The target is a DUF695 domain-containing protein from Planctomycetaceae, or possibly one domain of it: MSADQEGRWTIAAGEEDGHPLLFRIRQGLPDGVLKMQYPKLISVYWPYEGDLQDEDNDVNDQHTAFEETVAPLDSRDLSFLMLVITGGGRKEWHYYTQDESKWVDSLNELLADSPDYPLEIEVAPDPEWNLYEDVMQGITGLD

The starting binder is a nanobody (VHH) of 113 residues: QVQLQESGGGLVQAGGSLRLSCAASGNDFKYFSRGWYRQAPGKEREFVAAISPGGRTDYADSVKGRFTISRDNAKNTVYLQMNSLKPEDTAVYYCASVSTLYWGQGTQVTVSS

Here is the predicted structure of the unmutated complex.
């Protein structure tokens, strides 16, 4: 477990094109940590087939195994996991990092003995945390 | 520490073919989309082709049916097969990795009429 896994998470339900979405969003950073120190957004996508709730559910077990294996990516000297979205045929994990090269090296080391998961990873500058803030605003507007 | 190295450019007659390669070092990019862009003199850099980790491809309309992007994850390399080349394809070709955050130095492709 990362020392920085402590945090308040909000769970919210939504919908996109008739498909249910589940949002898990982290409610901020530890004291003394500034968003501007983590200006790179890394988005991990895992497309899946079928309905996770209606199948013999080895995809959910694989998602859980992946999450447990890569938990050390969430640490103050590397990155914070801020947003997880599930539904519409994929699961998404969104990290903000200081250094995408170090993040990728760490991911490869952590997954070295894992199956080849069907991941697709994107990296983009997001120094103002627009993705996170847009989702947070949408969730606070749901009631 | 991430380095992208293009190769395979050169001078070719219209209607000819070239195969570009882009080898990456410093990180393994098997989980990342890879792509090709080009820039002709006096023009902005434009998208040419991209390939996802799962093998889905996308092409600019100007190259569809003539160019084919592919990848070899074991070699950490992406390729662009360019067929039926036209003088309008003359440009410096750049590979991109990690969602266009990393660019190679570029390789010149010149298509003479």
């Amino acid at each position: 477990m990362s020392a920085d896994q402590e945090g308040r998470w909000t769970i919210a339900a939504g919908e996109e094109d008739g498909h249910p979405l589940l949002f898990r969003i982290r409610q901020g950073l530890p004291d003394g940590v500034l968003k501007m120190q983590y200006p790179k957004l890394i988005s991990v996508y895992w497309p899946y087939e079928g309905d996770l709730q209606d199948e013999d559910n080895d995809v959910n077990d694989q998602h859980t195994a992946f999450e447990e294996t890569v938990a050390p990516l969430d640490s103050r000297d590397l990155s914070f996991l801020m947003l997880v979205i599930t539904g519409g045929g994929r699961k998404e994990w969104h990290y903000y990092t200081q250094d995408e090269s170090k993040w990728v090296d760490s991911l490869n080391e952590l997954l070295a003995d894992s199956p080849d998961y069907p991941l697709e990873i994107e990296v983009a500058p997001d120094p103002e945390w627009n993705l996170y803030e847009d989702v947070m605003q949408g969730i606070t507007g749901l009631d | 520490q991430v380095q992208l190295q293009e190769s395979g450019g050169g001078l070719v007659q219209a209607g000819g073919s070239l195969r570009l390669s882009c080898a990456a070092s410093g990180n393994d990019f098997k989980y990342f989309s890879r792509g090709w862009y080009r820039q002709a003199p006096g023009k902005e850099r434009e998208f040419v082709a991209a390939i996802s980790p799962g093998g889905r491809t996308d092409y600019a309309d100007s190259v569809k049916g003539r160019f084919t992007i592919s990848r070899d994850n074991a070699k950490n390399t992406v390729y662009l097969q360019m067929n039926s080349l036209k003088p309008e394809d003359t440009a410096v070709y750049y590979c991109a990795s990690v969602s266009t955050l990393y660019w190679g130095q570029g390789t010149q492709v010149t298509v003479s009429s």

The site on the target is a helix running through Glu100 and Val104, a loop around Asp116, and a strand from Glu120 to Val123. The binder's CDR1 spans all three, CDR2 sits by target Glu120, and CDR3 lies against Val123 and Glu100. Numbering is sequential along each chain and follows no antibody scheme.

All structures and binding effects here come from a computer model, not from measurement. Each round is compared with the parent, the best design up to that point.

Round 1 is Y31E, in CDR1. Binder Tyr31 packs against target Leu107, Leu119 and Ile121, and forms a backbone-to-backbone hydrogen bond with Ile121. What does a glutamate do here?

Result: Predicted affinity falls, and the model cannot place the binder with confidence. Trading an aromatic ring for a charge probably suits these hydrophobic neighbours poorly.

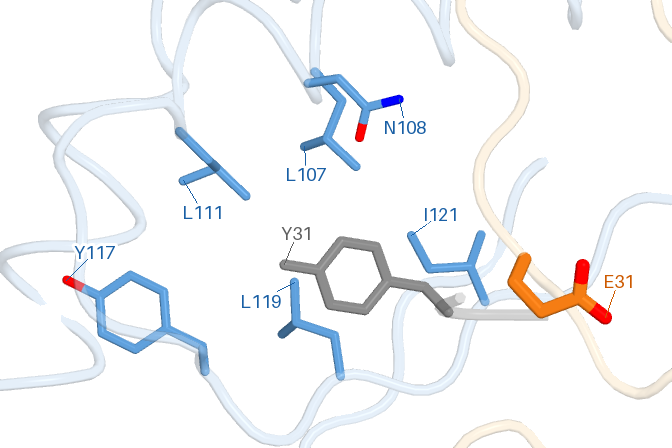
Y31E overlaid on the parent's pose near target Leu107, Leu119 and Ile121, with the old side chain gray, the new one orange and target residues blue. Only one of the repeated predictions is pictured each time, with dashes for its possible hydrogen bonds; the description keeps to bonds found in a majority of the models.

Round 2 is F32W. Binder Phe32, also in CDR1, rests on target Val104 and Ile121. How does a larger ring fare?

Result: The variant scores below the parent and has no reliable pose. Tryptophan may be too bulky for the space between helix and strand.

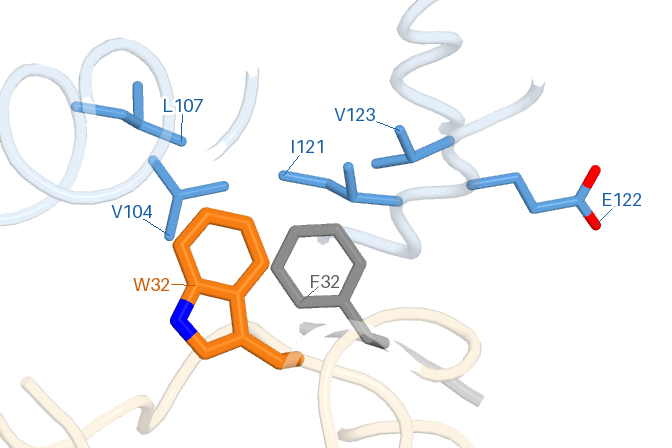
F32W with target Val104, Leu107, Ile121 and Val123.

Round 3 is G54L, in CDR2, where binder Gly54 only grazes target Glu120. What comes of adding a side chain?

Result: Predicted affinity rises, and this becomes the parent. Leu54 packs against target Pro47 and Pro118, likely covering nonpolar surface that glycine cannot reach. Elsewhere, binder Asn27 gains a hydrogen bond to target Asp105, binder Leu101 meets Glu100, and binder Ser99 stops packing on Val123.

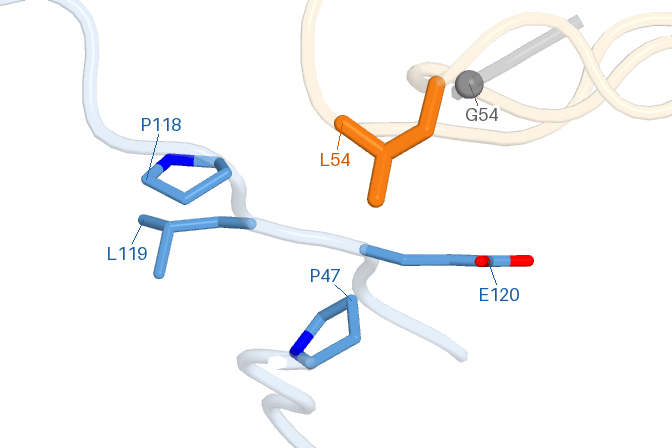
G54L with target Pro47, Pro118, Leu119 and Glu120.

Round 4 is R56Y. Binder Arg56, in CDR2, forms a salt bridge with target Glu120. Can tyrosine take its place?

Result: The change is expected to hurt. Tyr56 makes no consistent contact with the target, so the likely cost is a charge pair lost with nothing in return.

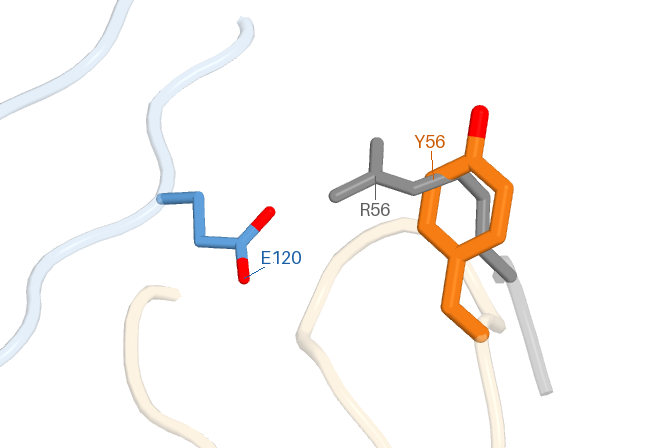
R56Y with target Glu120.

Round 5 is Y102L, in CDR3. In the current parent, binder Tyr102 hydrogen-bonds to target Ser101. What happens with leucine?

Result: It scores below the parent. Leu102 finds no lasting contact, and binder Val98 and Leu101 come away from target Val123 and Glu100, respectively. The tyrosine may help hold CDR3 against the target.

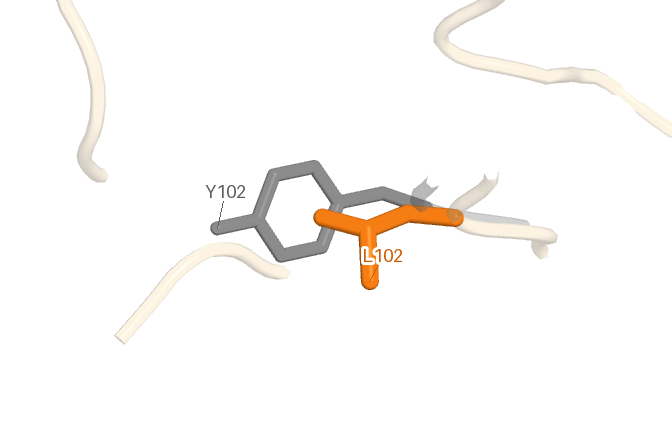
Y102L, with the old binder overlaid on the new pose and no target residue near enough to draw.

Round 6 is L101D. Binder Leu101, in CDR3, lies against target Glu100. How does an acid fare beside an acid?

Result: Predicted affinity is essentially unchanged, and the parent stays. Asp101 has no stable contact with the target. Other contacts reshuffle: binder Tyr31 moves from target Leu111 to Leu107, Phe32 replaces Val98 on target Val123, and Asn27 replaces Asp28 in a backbone hydrogen bond to target Asn108. The leucine's own contact seems to matter little.

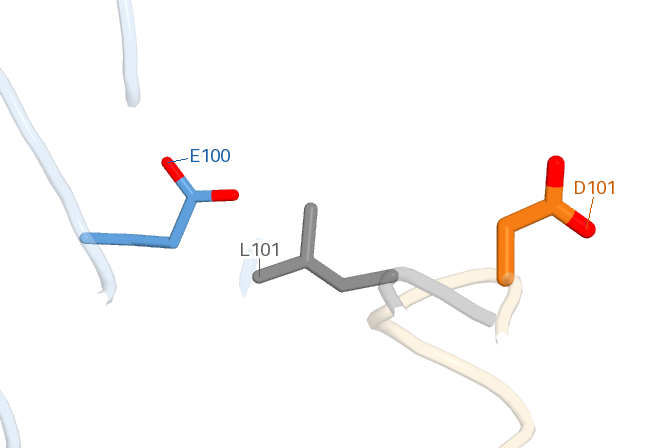
L101D with target Glu100.

Round 7 is F32V. Can a smaller hydrophobic residue do the work of binder Phe32 on target Val104 and Ile121?

Result: Predicted affinity falls sharply, and no trustworthy pose emerges. Valine probably leaves a gap. Since tryptophan also loses, this spot appears to select for size and shape as well as hydrophobicity.

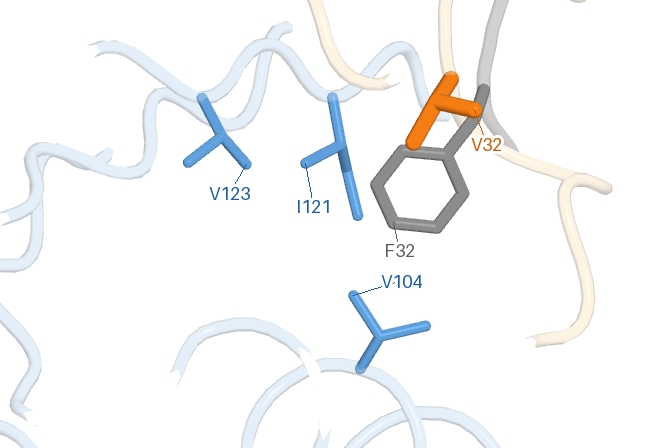
F32V with target Val104, Ile121 and Val123.

Round 8 is S52R, in CDR2. Binder Ser52 makes only glancing contact with target Glu120. What does arginine do?

Result: The variant scores above the parent and replaces it. Arg52 packs against Glu120, and binder Leu54 gains a backbone hydrogen bond to the same residue, while binder Arg56 loses its salt bridge there. Arg52 forms no salt bridge in this pose, so the gain may come from a longer side chain settling CDR2 against the strand.

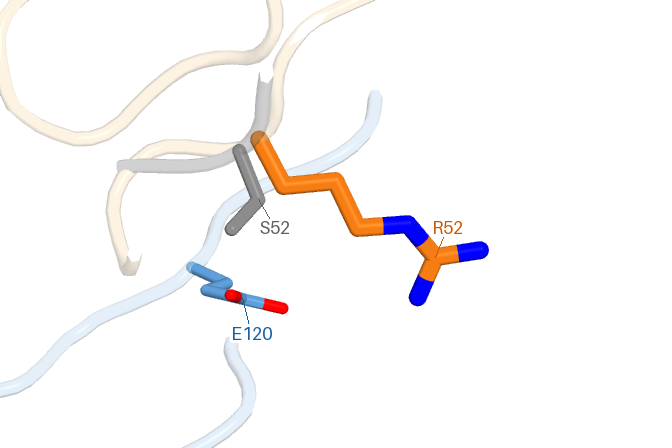
S52R with target Glu120.

Round 9 combines K30R, F32V and P53S. Binder Lys30 forms a salt bridge with target Asp116, Phe32 now packs against Val104, Leu107 and Ile121, and Pro53 rests on Glu120. How does the trio fare?

Result: It scores far below the parent, with no dependable pose. F32V caused a large drop by itself and could account for this one. The effects of K30R and P53S cannot be separated out.

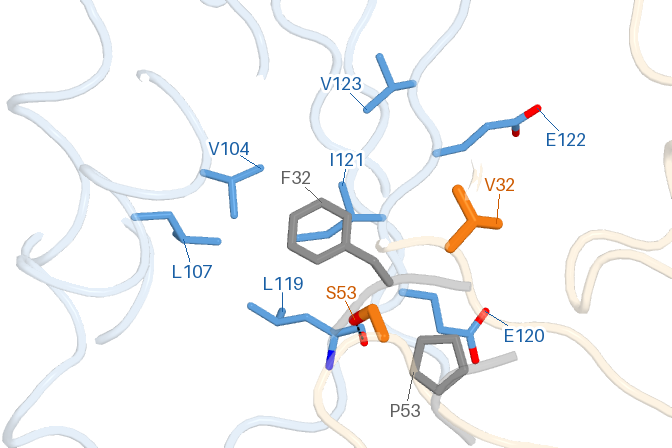
F32V and P53S with target Val104, Leu107, Glu120, Ile121 and Val123.

Round 10 combines P53G, L54G and L101G. Binder Pro53 touches target Glu120, and binder Leu101 touches Glu100. Binder Leu54 covers target Pro47, Pro118 and Glu120, with a backbone hydrogen bond to the last. What do three glycines do?

Result: Together they are expected to hurt badly, and the pose becomes uncertain. The set undoes round 3, strips other packing and probably loosens the loops, but no single change can be assigned the loss.

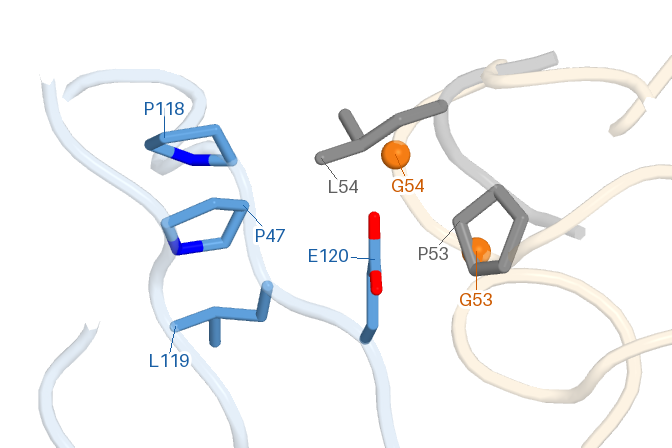
L54G and P53G with target Pro47, Pro118, Leu119 and Glu120.

Round 11 is Y102F, which keeps the ring of binder Tyr102 and removes its hydroxyl. How much does the hydrogen bond to target Ser101 matter?

Result: Predicted affinity falls. Phe102 just brushes target Glu100, and binder Leu54 loses its backbone hydrogen bond to Glu120. With leucine also scoring lower, the hydroxyl looks like the useful feature.

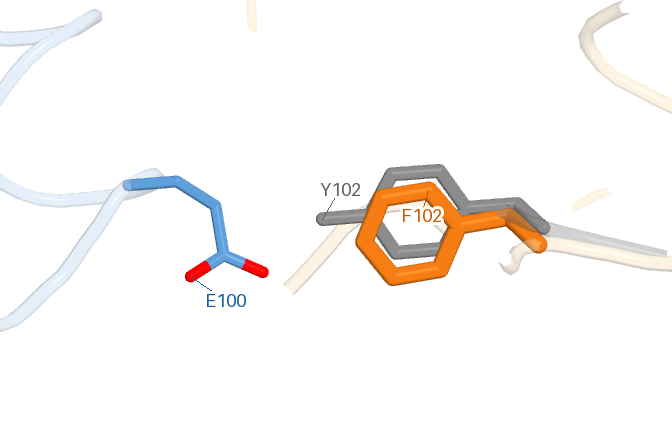
Y102F near target Glu100, with the old binder overlaid on the new pose.

Round 12 combines G26H, D28T and F29L in CDR1. Binder Gly26 and Phe29 have no regular target contact, while Asp28 makes a backbone hydrogen bond to target Asn108. What follows from changing all three?

Result: Predicted affinity rises steeply, and all three are carried into the new parent. His26 hydrogen-bonds to target Asp105 and packs against Asn108. Thr28 keeps the backbone bond, adds another hydrogen bond to Asn108, and packs against Leu107, Asn108 and Leu111. Leu29 scarcely reaches Val104.

Elsewhere, binder Asn27 gains a backbone hydrogen bond to target Asn108, binder Tyr31 bonds to the backbone of Tyr117, and binder Arg52 forms a salt bridge with Glu120. The hydrogen bonds of binder Leu54 to Glu120 and Ser99 to Val123 disappear. A closer fit along the helix is the likely benefit, though the credit belongs to the set.

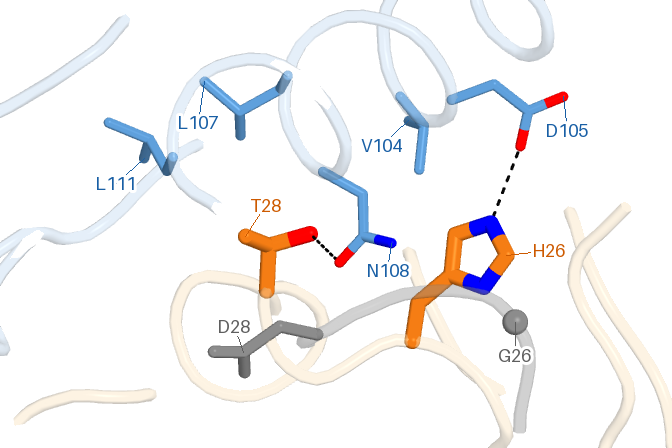
D28T and G26H near target Asp105, Leu107, Asn108 and Leu111, with the old binder overlaid on the new pose.

Round 13 is Y31A. Binder Tyr31 now packs against target Leu111, Leu119 and Ile121, and hydrogen-bonds to the backbones of Tyr117 and Ile121. What happens with only a methyl group?

Result: The variant scores far below the parent. Ala31 still touches Leu119 and Ile121 and keeps the backbone pairing, but Leu111 and Tyr117 are out of reach. The pose shifts, and binder Phe32 loses target Leu107 and Val123. The tyrosine side chain appears to anchor its neighbour as well as itself.

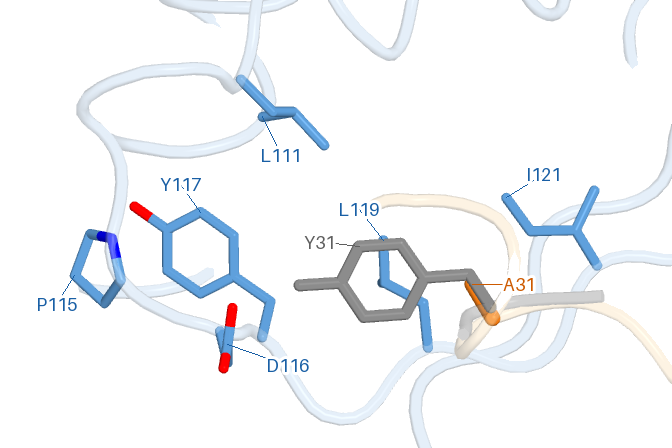
Y31A with target Leu111, Tyr117, Leu119 and Ile121.

Round 14 is R52K. Binder Arg52 packs against target Glu120 and forms salt bridges with Glu120 and Glu122. Is lysine equivalent?

Result: It scores about level with the parent, which stays. Lys52 only skims the two glutamates, suggesting that the salt bridges add little.

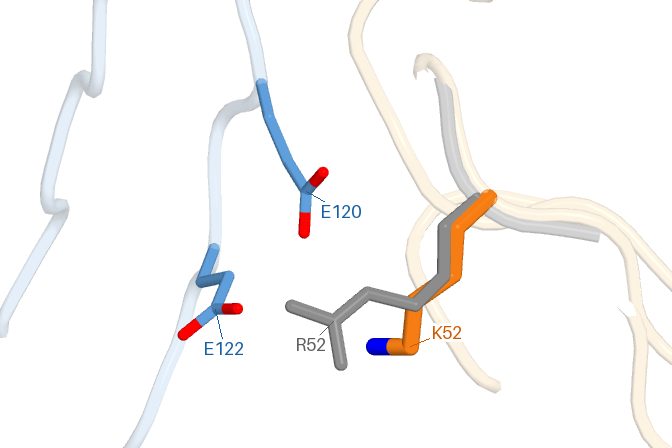
R52K with target Glu120 and Glu122.

Round 15 is R52E. What if binder Arg52, paired with target Glu120 and Glu122, takes the opposite charge?

Result: Predicted affinity hardly moves, and arginine is kept. Glu52 sits close to the like charge of Glu120, and the contacts do not explain why this is tolerated. Charge is therefore an unlikely reason for the gain in round 8, though length, which all three replacements for serine have, remains plausible.

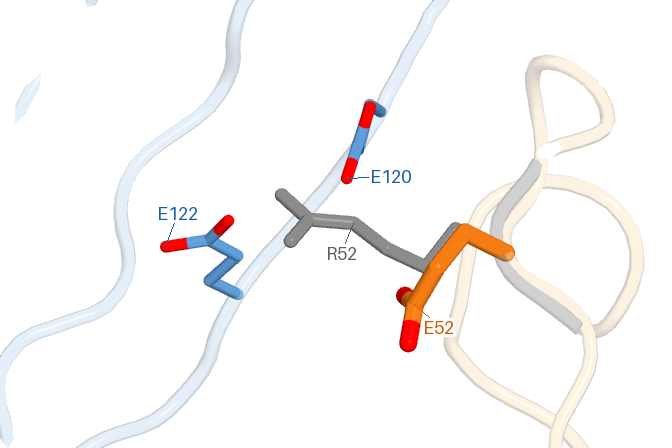
R52E with target Glu120 and Glu122.

Round 16 applies Y31E to the current parent, where binder Tyr31 lies against target Leu111, Leu119 and Ile121 and bonds to the backbones of Tyr117 and Ile121. How does glutamate fare with the remodelled CDR1?

Result: Predicted affinity falls a long way, and the model settles on no convincing pose. As with alanine, losing the ring is probably costly, and a charge among hydrophobic residues may add to the penalty.

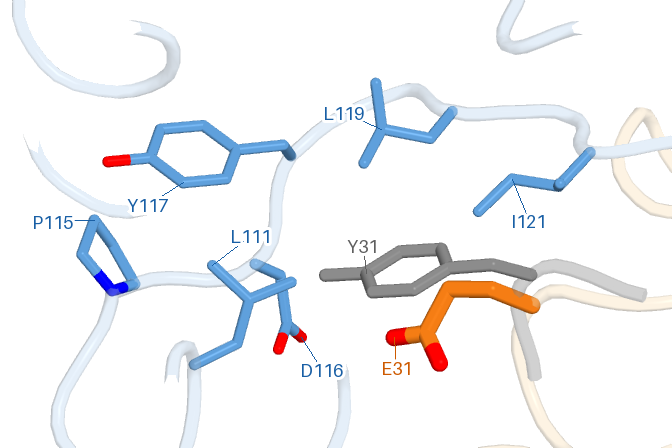
Y31E overlaid on the parent's pose near target Leu111, Tyr117, Leu119 and Ile121.

The best design is the one from round 12, carrying G26H, D28T, F29L, S52R and G54L. It scores far above the starting binder, and its interface is predicted with confidence: QVQLQESGGGLVQAGGSLRLSCAASHNTLKYFSRGWYRQAPGKEREFVAAIRPLGRTDYADSVKGRFTISRDNAKNTVYLQMNSLKPEDTAVYYCASVSTLYWGQGTQVTVSS

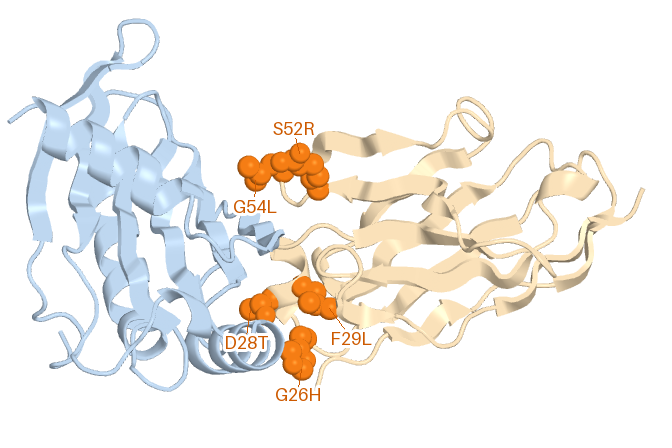
The final complex, with the target pale blue, the binder pale orange and side chains that differ from the start shown as orange spheres.

What does this target want from a binder? Above all, the predictions favor binder Tyr31 and Phe32 on the hydrophobic patch formed by target Val104, Leu107, Leu111, Leu119, Ile121 and Val123. Alanine or glutamate at 31, and valine or tryptophan at 32, are all expected to hurt.

Around that core, the predictions favor His26, Thr28 and Leu29 as a set, with the first two engaging the target helix at Asp105 and Asn108. They also favor a hydrophobic residue such as leucine at binder position 54, against target Pro47 and Pro118, and a hydroxyl-bearing tyrosine at 102, by target Ser101. Arginine outscores tyrosine at 56, although its salt bridge is absent from the final design.

Binder position 52 seems to suit a long side chain of either charge, and position 101 accepts leucine or aspartate. Lys30 and Pro53 contact the target but are never changed alone, so their value is unsettled. Replacing positions 53, 54 and 101 together with glycine is best avoided. Overall, the predictions favor well-fitted packing and hydrogen bonds more consistently than charge pairing with the target's glutamates.